Target, a STAS domain-containing protein from Chloroflexota: MTDKLKITKTDGEVPVLHVAGHLDGETENMLVTEATALFNDGKKNLILELSQVDMISSAGLRAIHVIYKMFTQHPDTEKWQSEHAGETFKSPFMKLAQPSSQVHYVLSMAGFLQNIYIYPSLQEAIESFKI
Starting binder, an 84-residue minibinder: MKLREIIIEIFEEAKKRQEKILGKSDKVAPDIFGIMALRYLMQNPGPPEEDEKKADKLAKIHGKFKDPEMFSEDEVLKVLDKIN

The two are predicted to dock like this:
């Protein structure tokens, strides 16, 4: 396992995975593994905190997409759609926080801004899950 | 839409995105192609099993190319032909 990526977790009703380093084809499985463990533990919501991500490749983006699909199949998706009729769907379950401007650009190029909430701060992301 | 047409669309989007940085080229970088393939999947959801099949084939095709070696439309279509 490479030491180009570190993942730490803040526990809570909304778990936070803090991702640091290079998210690429050599490291992306580490992130998917951590997110899968949370999902299998029954967590409905997830924040990926990206402030220390230095580089993200297409393989890293694919890992985020896998995690997005996993959490977004949650049973409460119909409730979001009824509350946001006429809007482009964005996952109420899986959200991103604190990407650098470079990482944010790559997320935009991959089309993530249309379907995933992205917050400039972790606190805003956490608060987005309150009632 | 058939996978061949999808790959051509992805390739053309990759050329377009790359042009602002590298100027005009008939070849694209593998990582940019991979990003545009993901963008296509995000923007064009269909039935889950069909989406999974498209994603698997696009990943297999993308994996035949290694950065930093750029590739042409003809090269990616030849890879598609070998997989089918």
């Amino acid at each position: 396992m490479t030491d180009k990526l570190k993942i730490t977790k803040t526990d809570g009703e909304v778990p936070v995975l803090h991702v640091a380093g290079h998210l690429d084809g050599e490291t992306e499985n580490m992130l998917v593994t951590e997110a899968t463990a949370l999902f299998n533990d029954g967590k409905k919501n997830l924040i990926l905190e990206l402030s220390q991500v230095d580089m993200i490749s297409s393989a890293g983006l694919r890992a985020i997409h896998v995690i997005y699909k996993m959490f977004t199949q949650h049973p409460d998706t119909e409730k979001w759609q009824s509350e946001h009729a006429g809007e482009t769907f964005k996952s109420p379950f899986m959200k991103l926080a604190q990407p650098s401007s470079q990482v944010h650009y790559v997320l935009s190029m991959a089309g993530f801004l249309q379907n995933i909430y992205i917050y400039p701060s972790l606190q805003e992301a956490i608060e987005s899950f309150k009632i | 839409m058939k996978l061949r047409e999808i790959i051509i669309e992805i390739f053309e989007e990759a050329k377009k995105r790359q042009e602002k940085i590298l100027g005009k080229s008939d070849k694209v970088a593998p990582d940019i192609f991979g990003i545009m393939a993901l963008r296509y999947l995000m923007q064009n959801p269909g039935p889950p099993e069909e989406d999974e099949k498209k994603a698997d084939k696009l990943a297999k095709i993308h994996g035949k190319f290694k950065d930093p070696e750029m590739f042409s439309e003809d090269e990616v279509l030849k890879v598609l032909d070998k997989i089918n």

Everything said here about structure or binding was computed, and nothing was tested at the bench. The site on the target was a mostly helical surface. One stretch supplied S57, S58, L61, R62, H65, Y68 and K69, and another supplied Y105, V106, M109, A110, G111, F112, N115 and I116. It mixed greasy side chains (L61, M109, F112) with polar or charged ones (S58, R62, K69).

The starting binder met this surface mainly with its second helix. Binder D31 hydrogen-bonded to target S58, while binder I35, M36, L38 and M42 laid hydrophobic side chains against L61, M109, A110, F112 and their neighbors. Binder R39 reached the backbone of target S108 and M109 with its side chain. Each variant below was compared with the incumbent, the best design up to that point, and replaced it only if it was predicted to be better.

The first variant carried two replacements in helix 2: I to V at position 35 and M to E at position 36. I35 had rested against the target's S58, L61, M109 and A110, and M36 against M109. The variant scored far below the incumbent, which stayed in place. The model no longer found a pose it trusted, so there were no new contacts to read. A likely reason is that glutamate brought a charge to a spot where methionine had met the greasy M109, but the pair was not separated here.

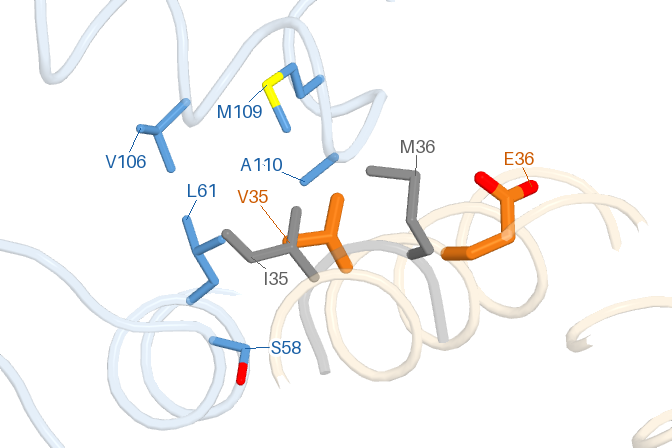
Close-up of I35V and M36E, with the old side chains in gray, the new ones in orange and the target's S58, L61, V106, M109 and A110 in blue. Each close-up shows one of several predicted models, with close polar atoms joined by dashes; the discussion ignores those that don't recur across predictions.

Next came R to F at position 17, in helix 1, together with D to W at position 31, near the start of helix 2. R17 had only grazed the target's M109, whereas D31 had hydrogen-bonded to S58 through both that residue's backbone and its side chain, and had lain against S57. This variant was predicted to be strongly harmful, and the incumbent was kept. Again the model gave no reliable pose. Tryptophan is much larger than aspartate and may not have fitted beside the serines, though F17 could have contributed.

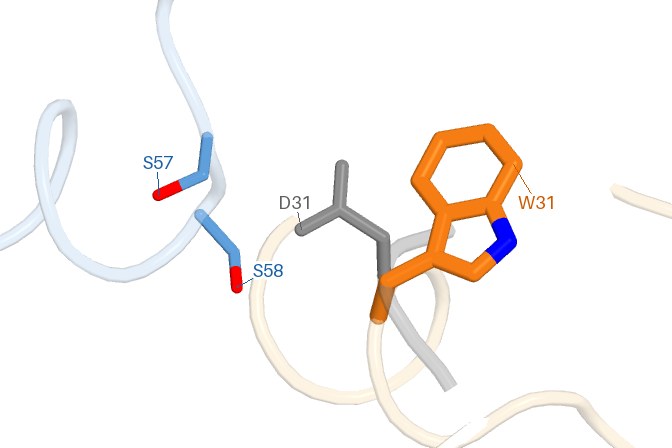
Close-up of D31W beside the target's S57 and S58.

The following variant combined K to S at position 2, in a loop away from the target, with R to E at position 17. K2 had made no steady contact, and R17 still had only a glancing one with M109. The pair came out ahead in the prediction and became the new incumbent. E17 touched M109 as lightly as arginine had, S2 stayed clear of the target, and R39 lost its hydrogen bond to the backbone of S108. These contacts don't explain the gain, and nothing here shows which replacement earned it.

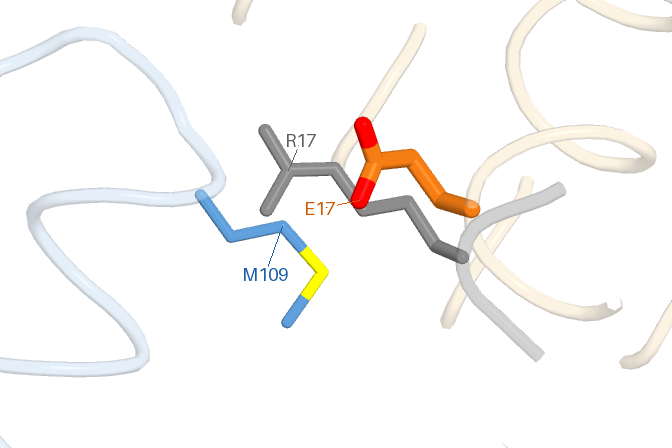
Close-up of R17E near the target's M109.

Building on that design, a variant changed I to Y at position 21, in helix 1, and P to S at position 68, in a loop. I21 had brushed the target's Y105, and P68 had touched nothing on the target. Together they were predicted to boost binding, and this design was carried forward. Y21 now hydrogen-bonded to Y105 and lay against it, while E17 settled more firmly on M109. S68 remained out of contact. Tyrosine offers both an aromatic ring and a hydroxyl, which probably suited a tyrosine partner, although the share owed to S68 is unknown.

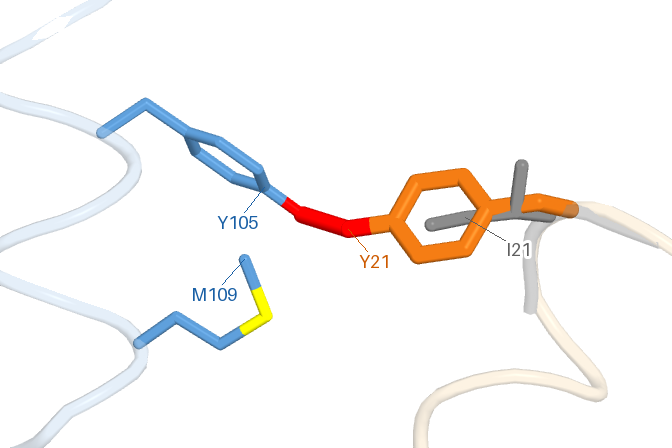
Close-up of I21Y with the target's Y105 and M109.

A variant then replaced Y with A at position 21 and L with M at position 38, in the middle of helix 2. Y21 had its hydrogen bond and ring contact with Y105, and L38 leaned on the target's L61, R62 and H65. The variant came out behind in the prediction, so the incumbent remained. M38 kept its old neighbors and added A110 and F112, but A21 had no steady contact at all. Alanine has neither ring nor hydroxyl, which may account for the loss, though M38 was not tested alone.

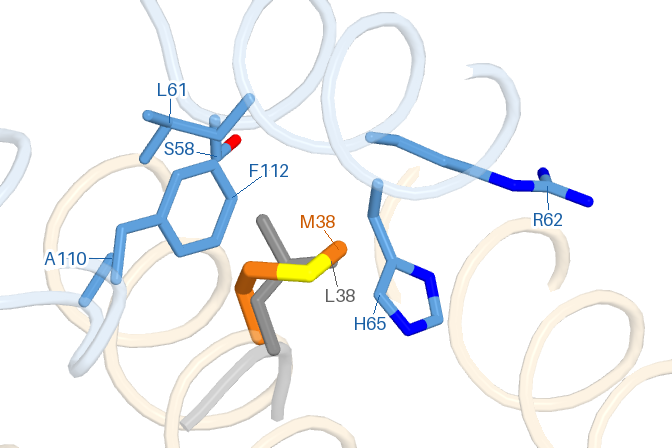
Close-up of L38M among the target's S58, L61, R62, H65, A110 and F112.

Two more helix 2 positions changed together: R to I at 39 and M to E at 42. The side chain of R39 had hydrogen-bonded to the backbone of M109 and rested on A110, and R39's own backbone was bonded to that of A110. M42 had nestled among the target's H65, Y68, F112, N115 and I116. The computed result was far below the incumbent, which was retained. No dependable pose emerged. One plausible cause is that glutamate put a charge where methionine had met hydrophobic F112 and I116, but the loss of arginine is an equally open explanation.

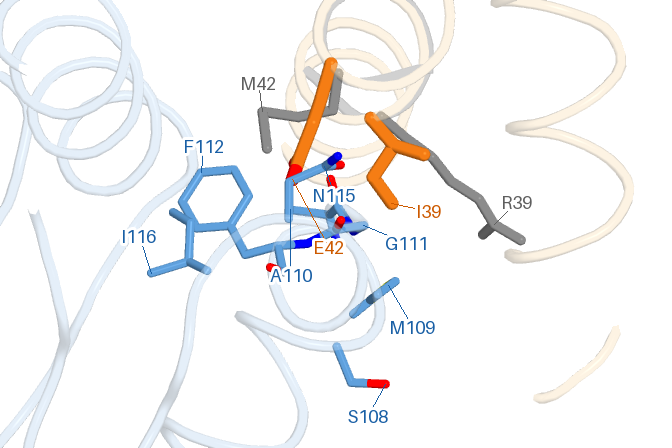
Close-up of M42E and R39I, with the variant laid onto the earlier design's pose, near the target's S108, M109, A110, G111, F112, N115 and I116.

The next variant made a single replacement, A to L at position 37 in helix 2. A37 had made no steady contact with the target. The change was predicted to be harmful, and the incumbent stood. L37 made no steady contact either, so the interface offers no explanation. The lesson is that a position can matter to the prediction without touching the target.

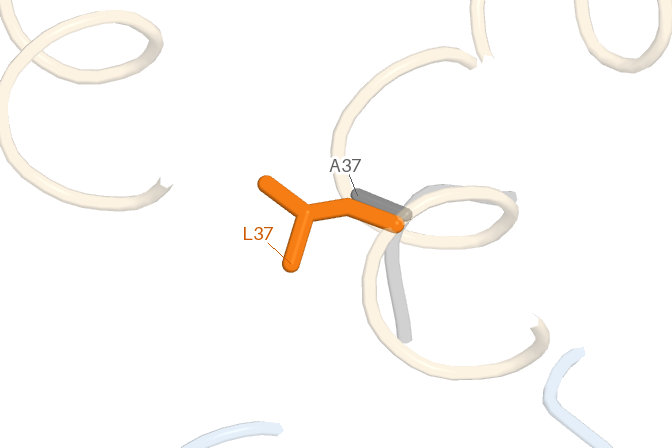
Close-up of A37L, where no target residue is close enough to be drawn.

Position 39 was then changed alone, from R to P. As before, R39 linked the binder to the backbone of M109 and to A110. The variant scored far below the incumbent and was set aside. The model lost its trusted pose. Proline fits poorly inside a helix, and it also lacks arginine's charged side chain; either could be to blame, but here the harm does belong to position 39.

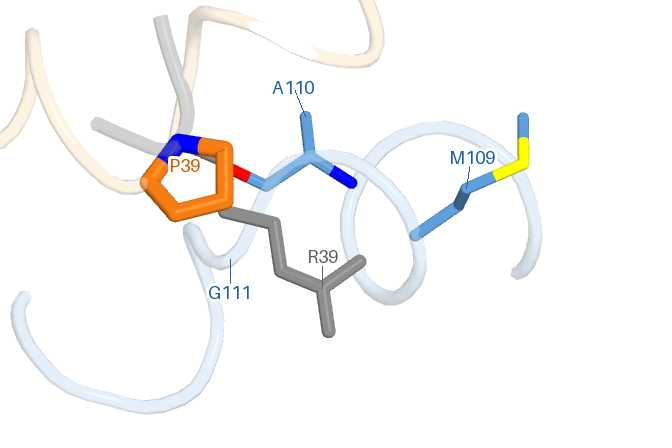
Close-up of R39P near the target's M109, A110 and G111.

Another pair followed: L to I at position 38 and D to N at position 51, in helix 3. L38 was in contact with the target's L61, R62 and H65, and D51 formed a salt bridge with the target's K69. The prediction put this variant about level with the incumbent, so no switch was made. I38 kept L38's neighbors and added S58 and F112. N51 only skimmed H65 and K69, and R39 lost its backbone bond to A110, but the binder's E52 picked up a salt bridge with K69. That new negative partner may have made up for the charge lost at position 51.

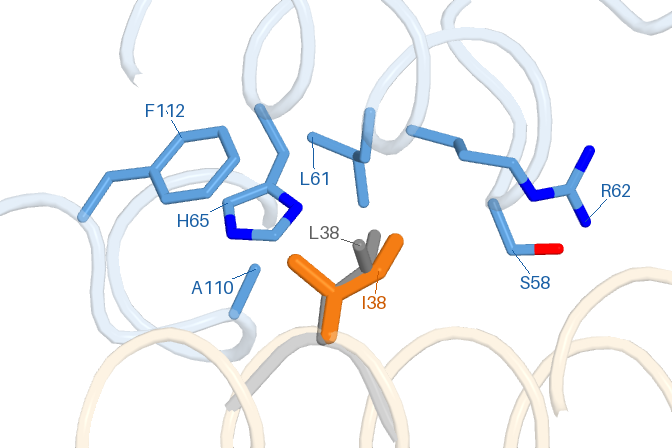
Close-up of L38I among the target's S58, L61, R62, H65, A110 and F112.

A lone replacement came next, G to A at position 34 in helix 2. G34 lay close to the target's S58 with only marginal contact. The variant was predicted to diminish binding, and the incumbent was kept. A34 touched S58 just as lightly, but its neighbors fared worse: D31 lost its hydrogen bond to the backbone of S58 and its contact with that residue, and I35 also drew off S58. D51 gained contact with K69. The added methyl group was probably enough to crowd this tight spot.

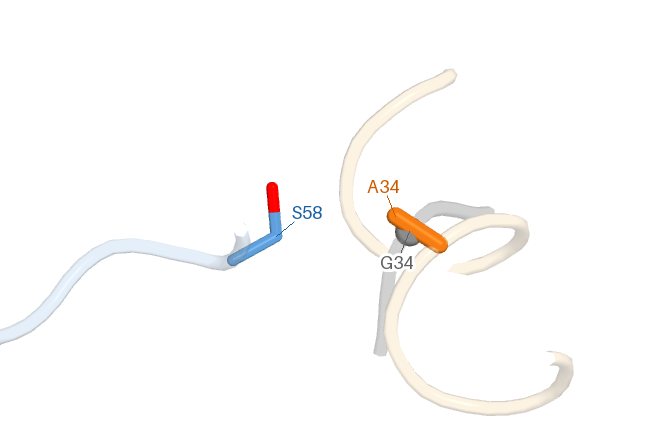
Close-up of G34A beside the target's S58.

Helix 3 took both changes in the next variant: A to Q at position 59 and H to Y at position 62. A59 rested against the target's R62, while the binder's H62 had slight contact with S58 and R62. This combination came out behind in the prediction, leaving the incumbent unchanged. Q59 still lay on R62, and Y62 formed a hydrogen bond with S58, while R39 lost its backbone bond to A110. The contacts don't clearly explain the drop, and they show that a new hydrogen bond need not bring a better prediction.

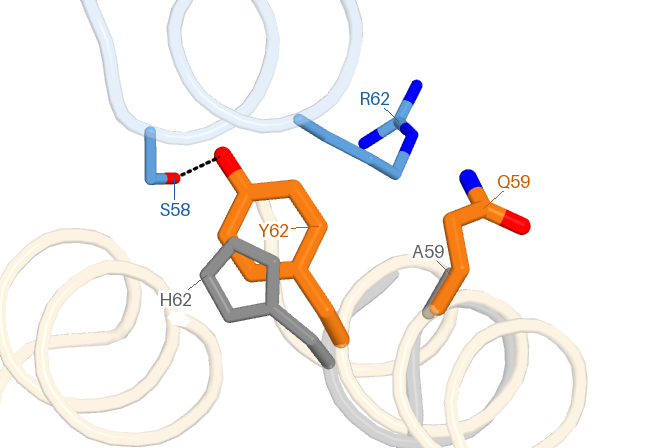
Close-up of H62Y and A59Q near the target's S58 and R62.

Then L became F at position 41, late in helix 2, and P became D at position 45, in the loop that follows. L41 had been in contact with the target's H65, and P45 had reached nothing on the target. The pair was predicted to be very harmful, and the incumbent held its place. F41 lost its steady contact with H65, and D45 gained none. Elsewhere, M42 came away from Y68, D51 lost its salt bridge with K69, and R39 lost its backbone bond to A110. Phenylalanine's bulk may have been hard to accommodate, though D45 cannot be ruled out.

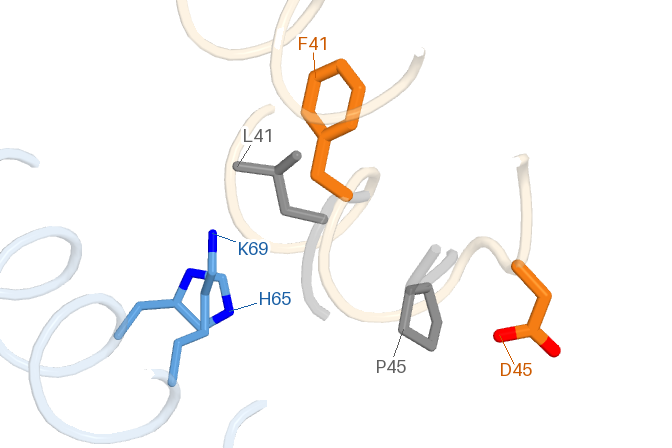
Close-up of L41F and P45D near the target's H65 and K69.

One variant returned position 17 from E to R and changed position 39 from R to L. E17 had been resting on the target's M109, and R39 still had its bonds to the backbone of M109 and to A110. It landed far behind the incumbent in the prediction and was not adopted. No reliable pose was found. Leucine cannot supply arginine's charge or its side-chain hydrogen bond, which is a likely reason, but R17 shares the uncertainty.

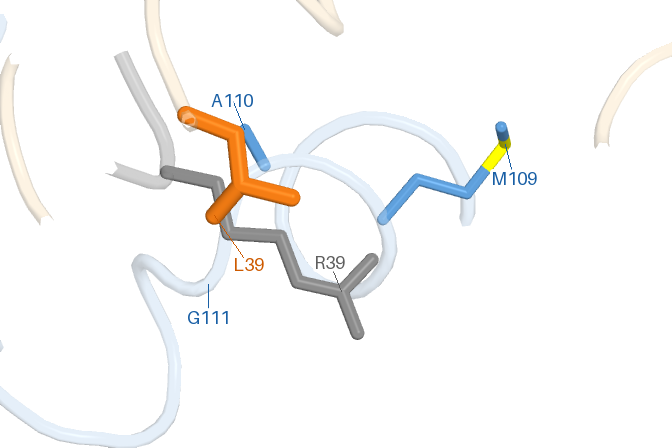
Close-up of R39L near the target's M109, A110 and G111.

Position 38 was next changed by itself, from L to V. L38 was in contact with the target's L61, R62 and H65. The variant scored far above the incumbent and took its place. V38 kept L61 and R62, gave up H65 and met F112 instead. D51 also gained contact with K69, while D31 lost its packing against S58 and R39 its backbone bond to A110. Valine is smaller than leucine and may have fitted this hydrophobic patch more neatly. As the only replacement, it can take the credit.

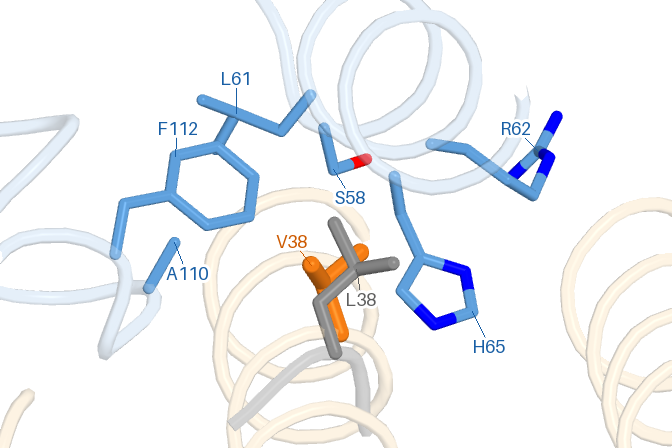
Close-up of L38V among the target's S58, L61, R62, H65, A110 and F112.

With valine in place, D was changed to S at position 31. D31 was still hydrogen-bonded to S58, at both its backbone and its side chain. The replacement was predicted to be harmless, scoring about the same, so the incumbent was left alone. S31 made only faint contact with S58, and I35 moved off that residue too. The hydrogen bonds of D31 therefore seem to have counted for less than their appearance suggested.

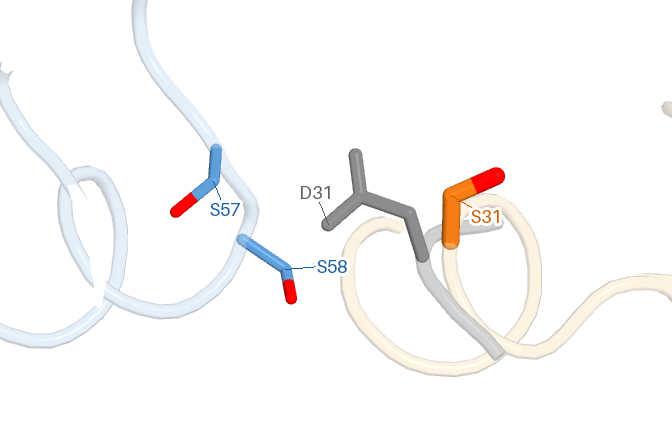
Close-up of D31S beside the target's S57 and S58.

I to V at position 35 now appeared on its own. I35 sat against the target's S58, L61, M109 and A110. In the prediction it made next to no difference, and the incumbent stayed. V35 touched the same residues, as might be expected of a side chain that is also branched and hydrophobic. This makes M36E the likelier source of trouble in the first variant, though the surrounding design had since changed.

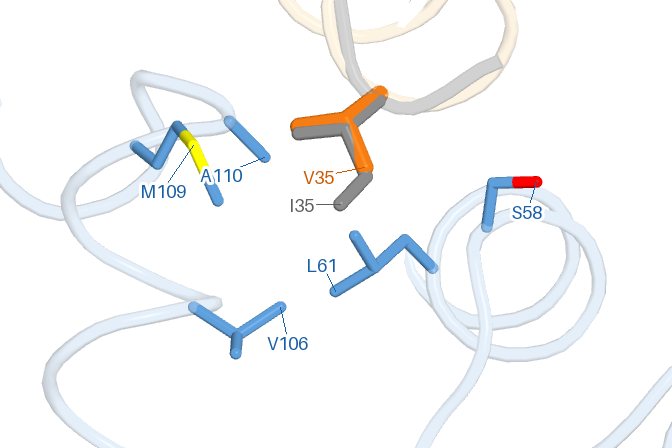
Close-up of I35V among the target's S58, L61, V106, M109 and A110.

A paired variant replaced E with D at position 17 and D with P at position 31. In the incumbent, E17 hydrogen-bonded to the target's Y105 and lay on M109, and D31 had its bonds to S58. The pair was predicted to be sharply worse, so it was dropped. D17 lost the bond to Y105 and only grazed M109; P31 had just a trace of contact with S58, and I35 left S58 as well. R39 regained a bond to the backbone of M109. Since S31 had weakened the same contacts with S58 at little predicted cost, proline's poor fit in a helix is a better suspect than those lost contacts, with D17 possibly adding to the harm.

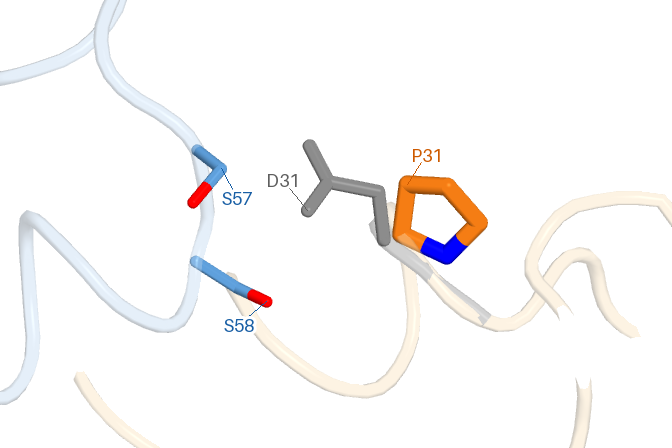
Close-up of D31P beside the target's S57 and S58.

E to D at position 17 then came with V to I at position 38. E17 had the same bond to Y105 and contact with M109, and V38 rested against L61, R62 and F112. This variant scored below the incumbent, which was kept. I38 held on to all of V38's neighbors, but D17 again lost Y105 and most of its hold on M109. M36 also came away from M109, while R39 bonded to that residue's backbone. Aspartate is shorter than glutamate and may not have reached far enough, but I38 could have played a part.

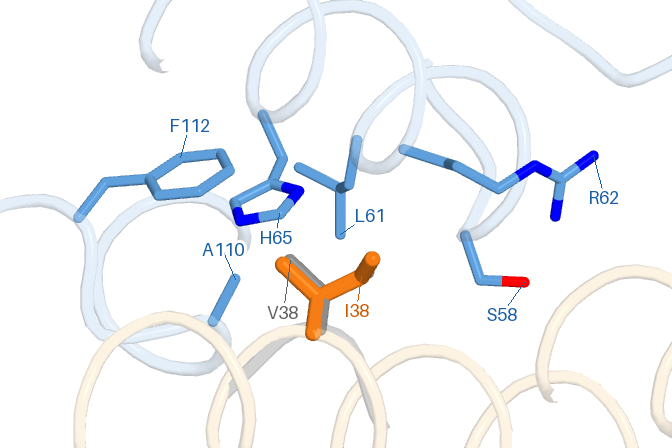
Close-up of V38I among the target's S58, L61, R62, H65, A110 and F112.

Another variant paired Y to F at position 21 with L to V at position 41. Y21 both hydrogen-bonded to the target's Y105 and lay against it, and L41 was in contact with H65. The variant came out far behind in the prediction, and the incumbent was retained. F21 stayed against Y105 without the hydrogen bond, V41 still met H65, and D51 lost its packing against K69. Phenylalanine lacks tyrosine's hydroxyl, which may explain part of the drop; the smaller side chain at position 41 may explain the rest.

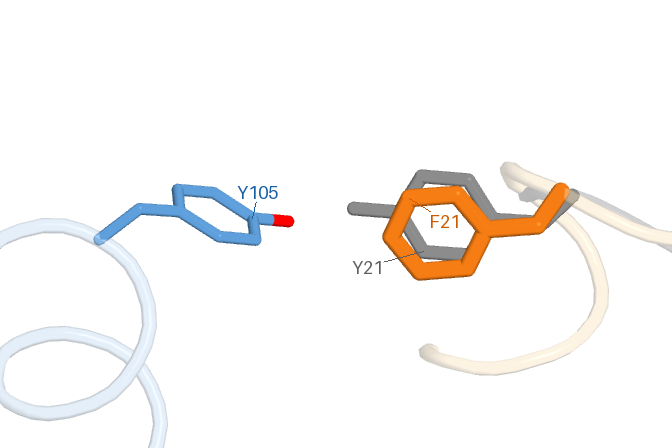
Close-up of Y21F beside the target's Y105.

The overall best was the design that gained valine at position 38. It differs from the start by K2S, R17E, I21Y, L38V and P68S, and is predicted to bind far better than the starting design.
Best design: MSLREIIIEIFEEAKKEQEKYLGKSDKVAPDIFGIMAVRYLMQNPGPPEEDEKKADKLAKIHGKFKDSEMFSEDEVLKVLDKIN

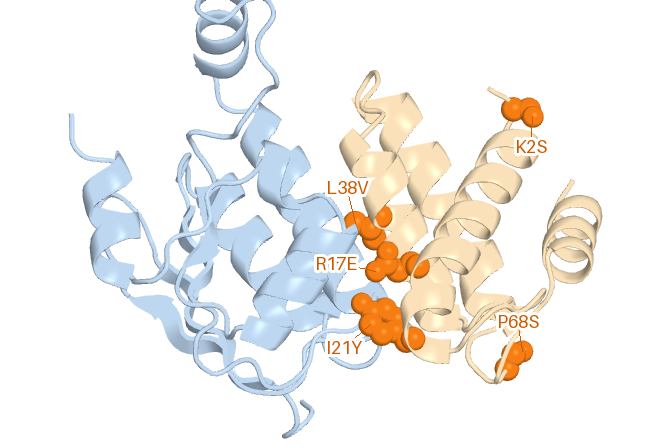
The whole final complex, with the target in pale blue, the binder in pale orange and the side chains that differ from the start, at positions 2, 17, 21, 38 and 68, as orange spheres.

What the predictions favor for this target is a hydrophobic second helix, set against L61, M109, A110 and F112. Position 35 wants a branched hydrophobic side chain, and isoleucine and valine did equally well there. Position 38 favors valine, the clearest single gain. Positions 36 and 42 look suited to methionine, and glutamate is best avoided at both, although it was only ever tried alongside another change.

Arginine should be kept at position 39. Proline failed there alone, and isoleucine and leucine failed in pairs. Leucine looks the safest choice at position 41, since phenylalanine and valine both came with large predicted losses, again in pairs. Positions 34 and 37 favor their small residues, glycine and alanine, because a single enlargement at either was predicted to hurt.

On the first helix, tyrosine at position 21 appears to suit Y105 through both its ring and its hydroxyl, and glutamate at position 17 seems to be a better length than aspartate. Both readings rest on paired replacements. Position 31 is more forgiving: serine did as well as aspartate, while tryptophan and proline appeared only in variants that did much worse. On the third helix, a negative charge near K69 looks useful, from D51 or perhaps from its neighbor E52. Finally, extra contacts are a poor guide by themselves, since some variants gained them and were still predicted to bind less well.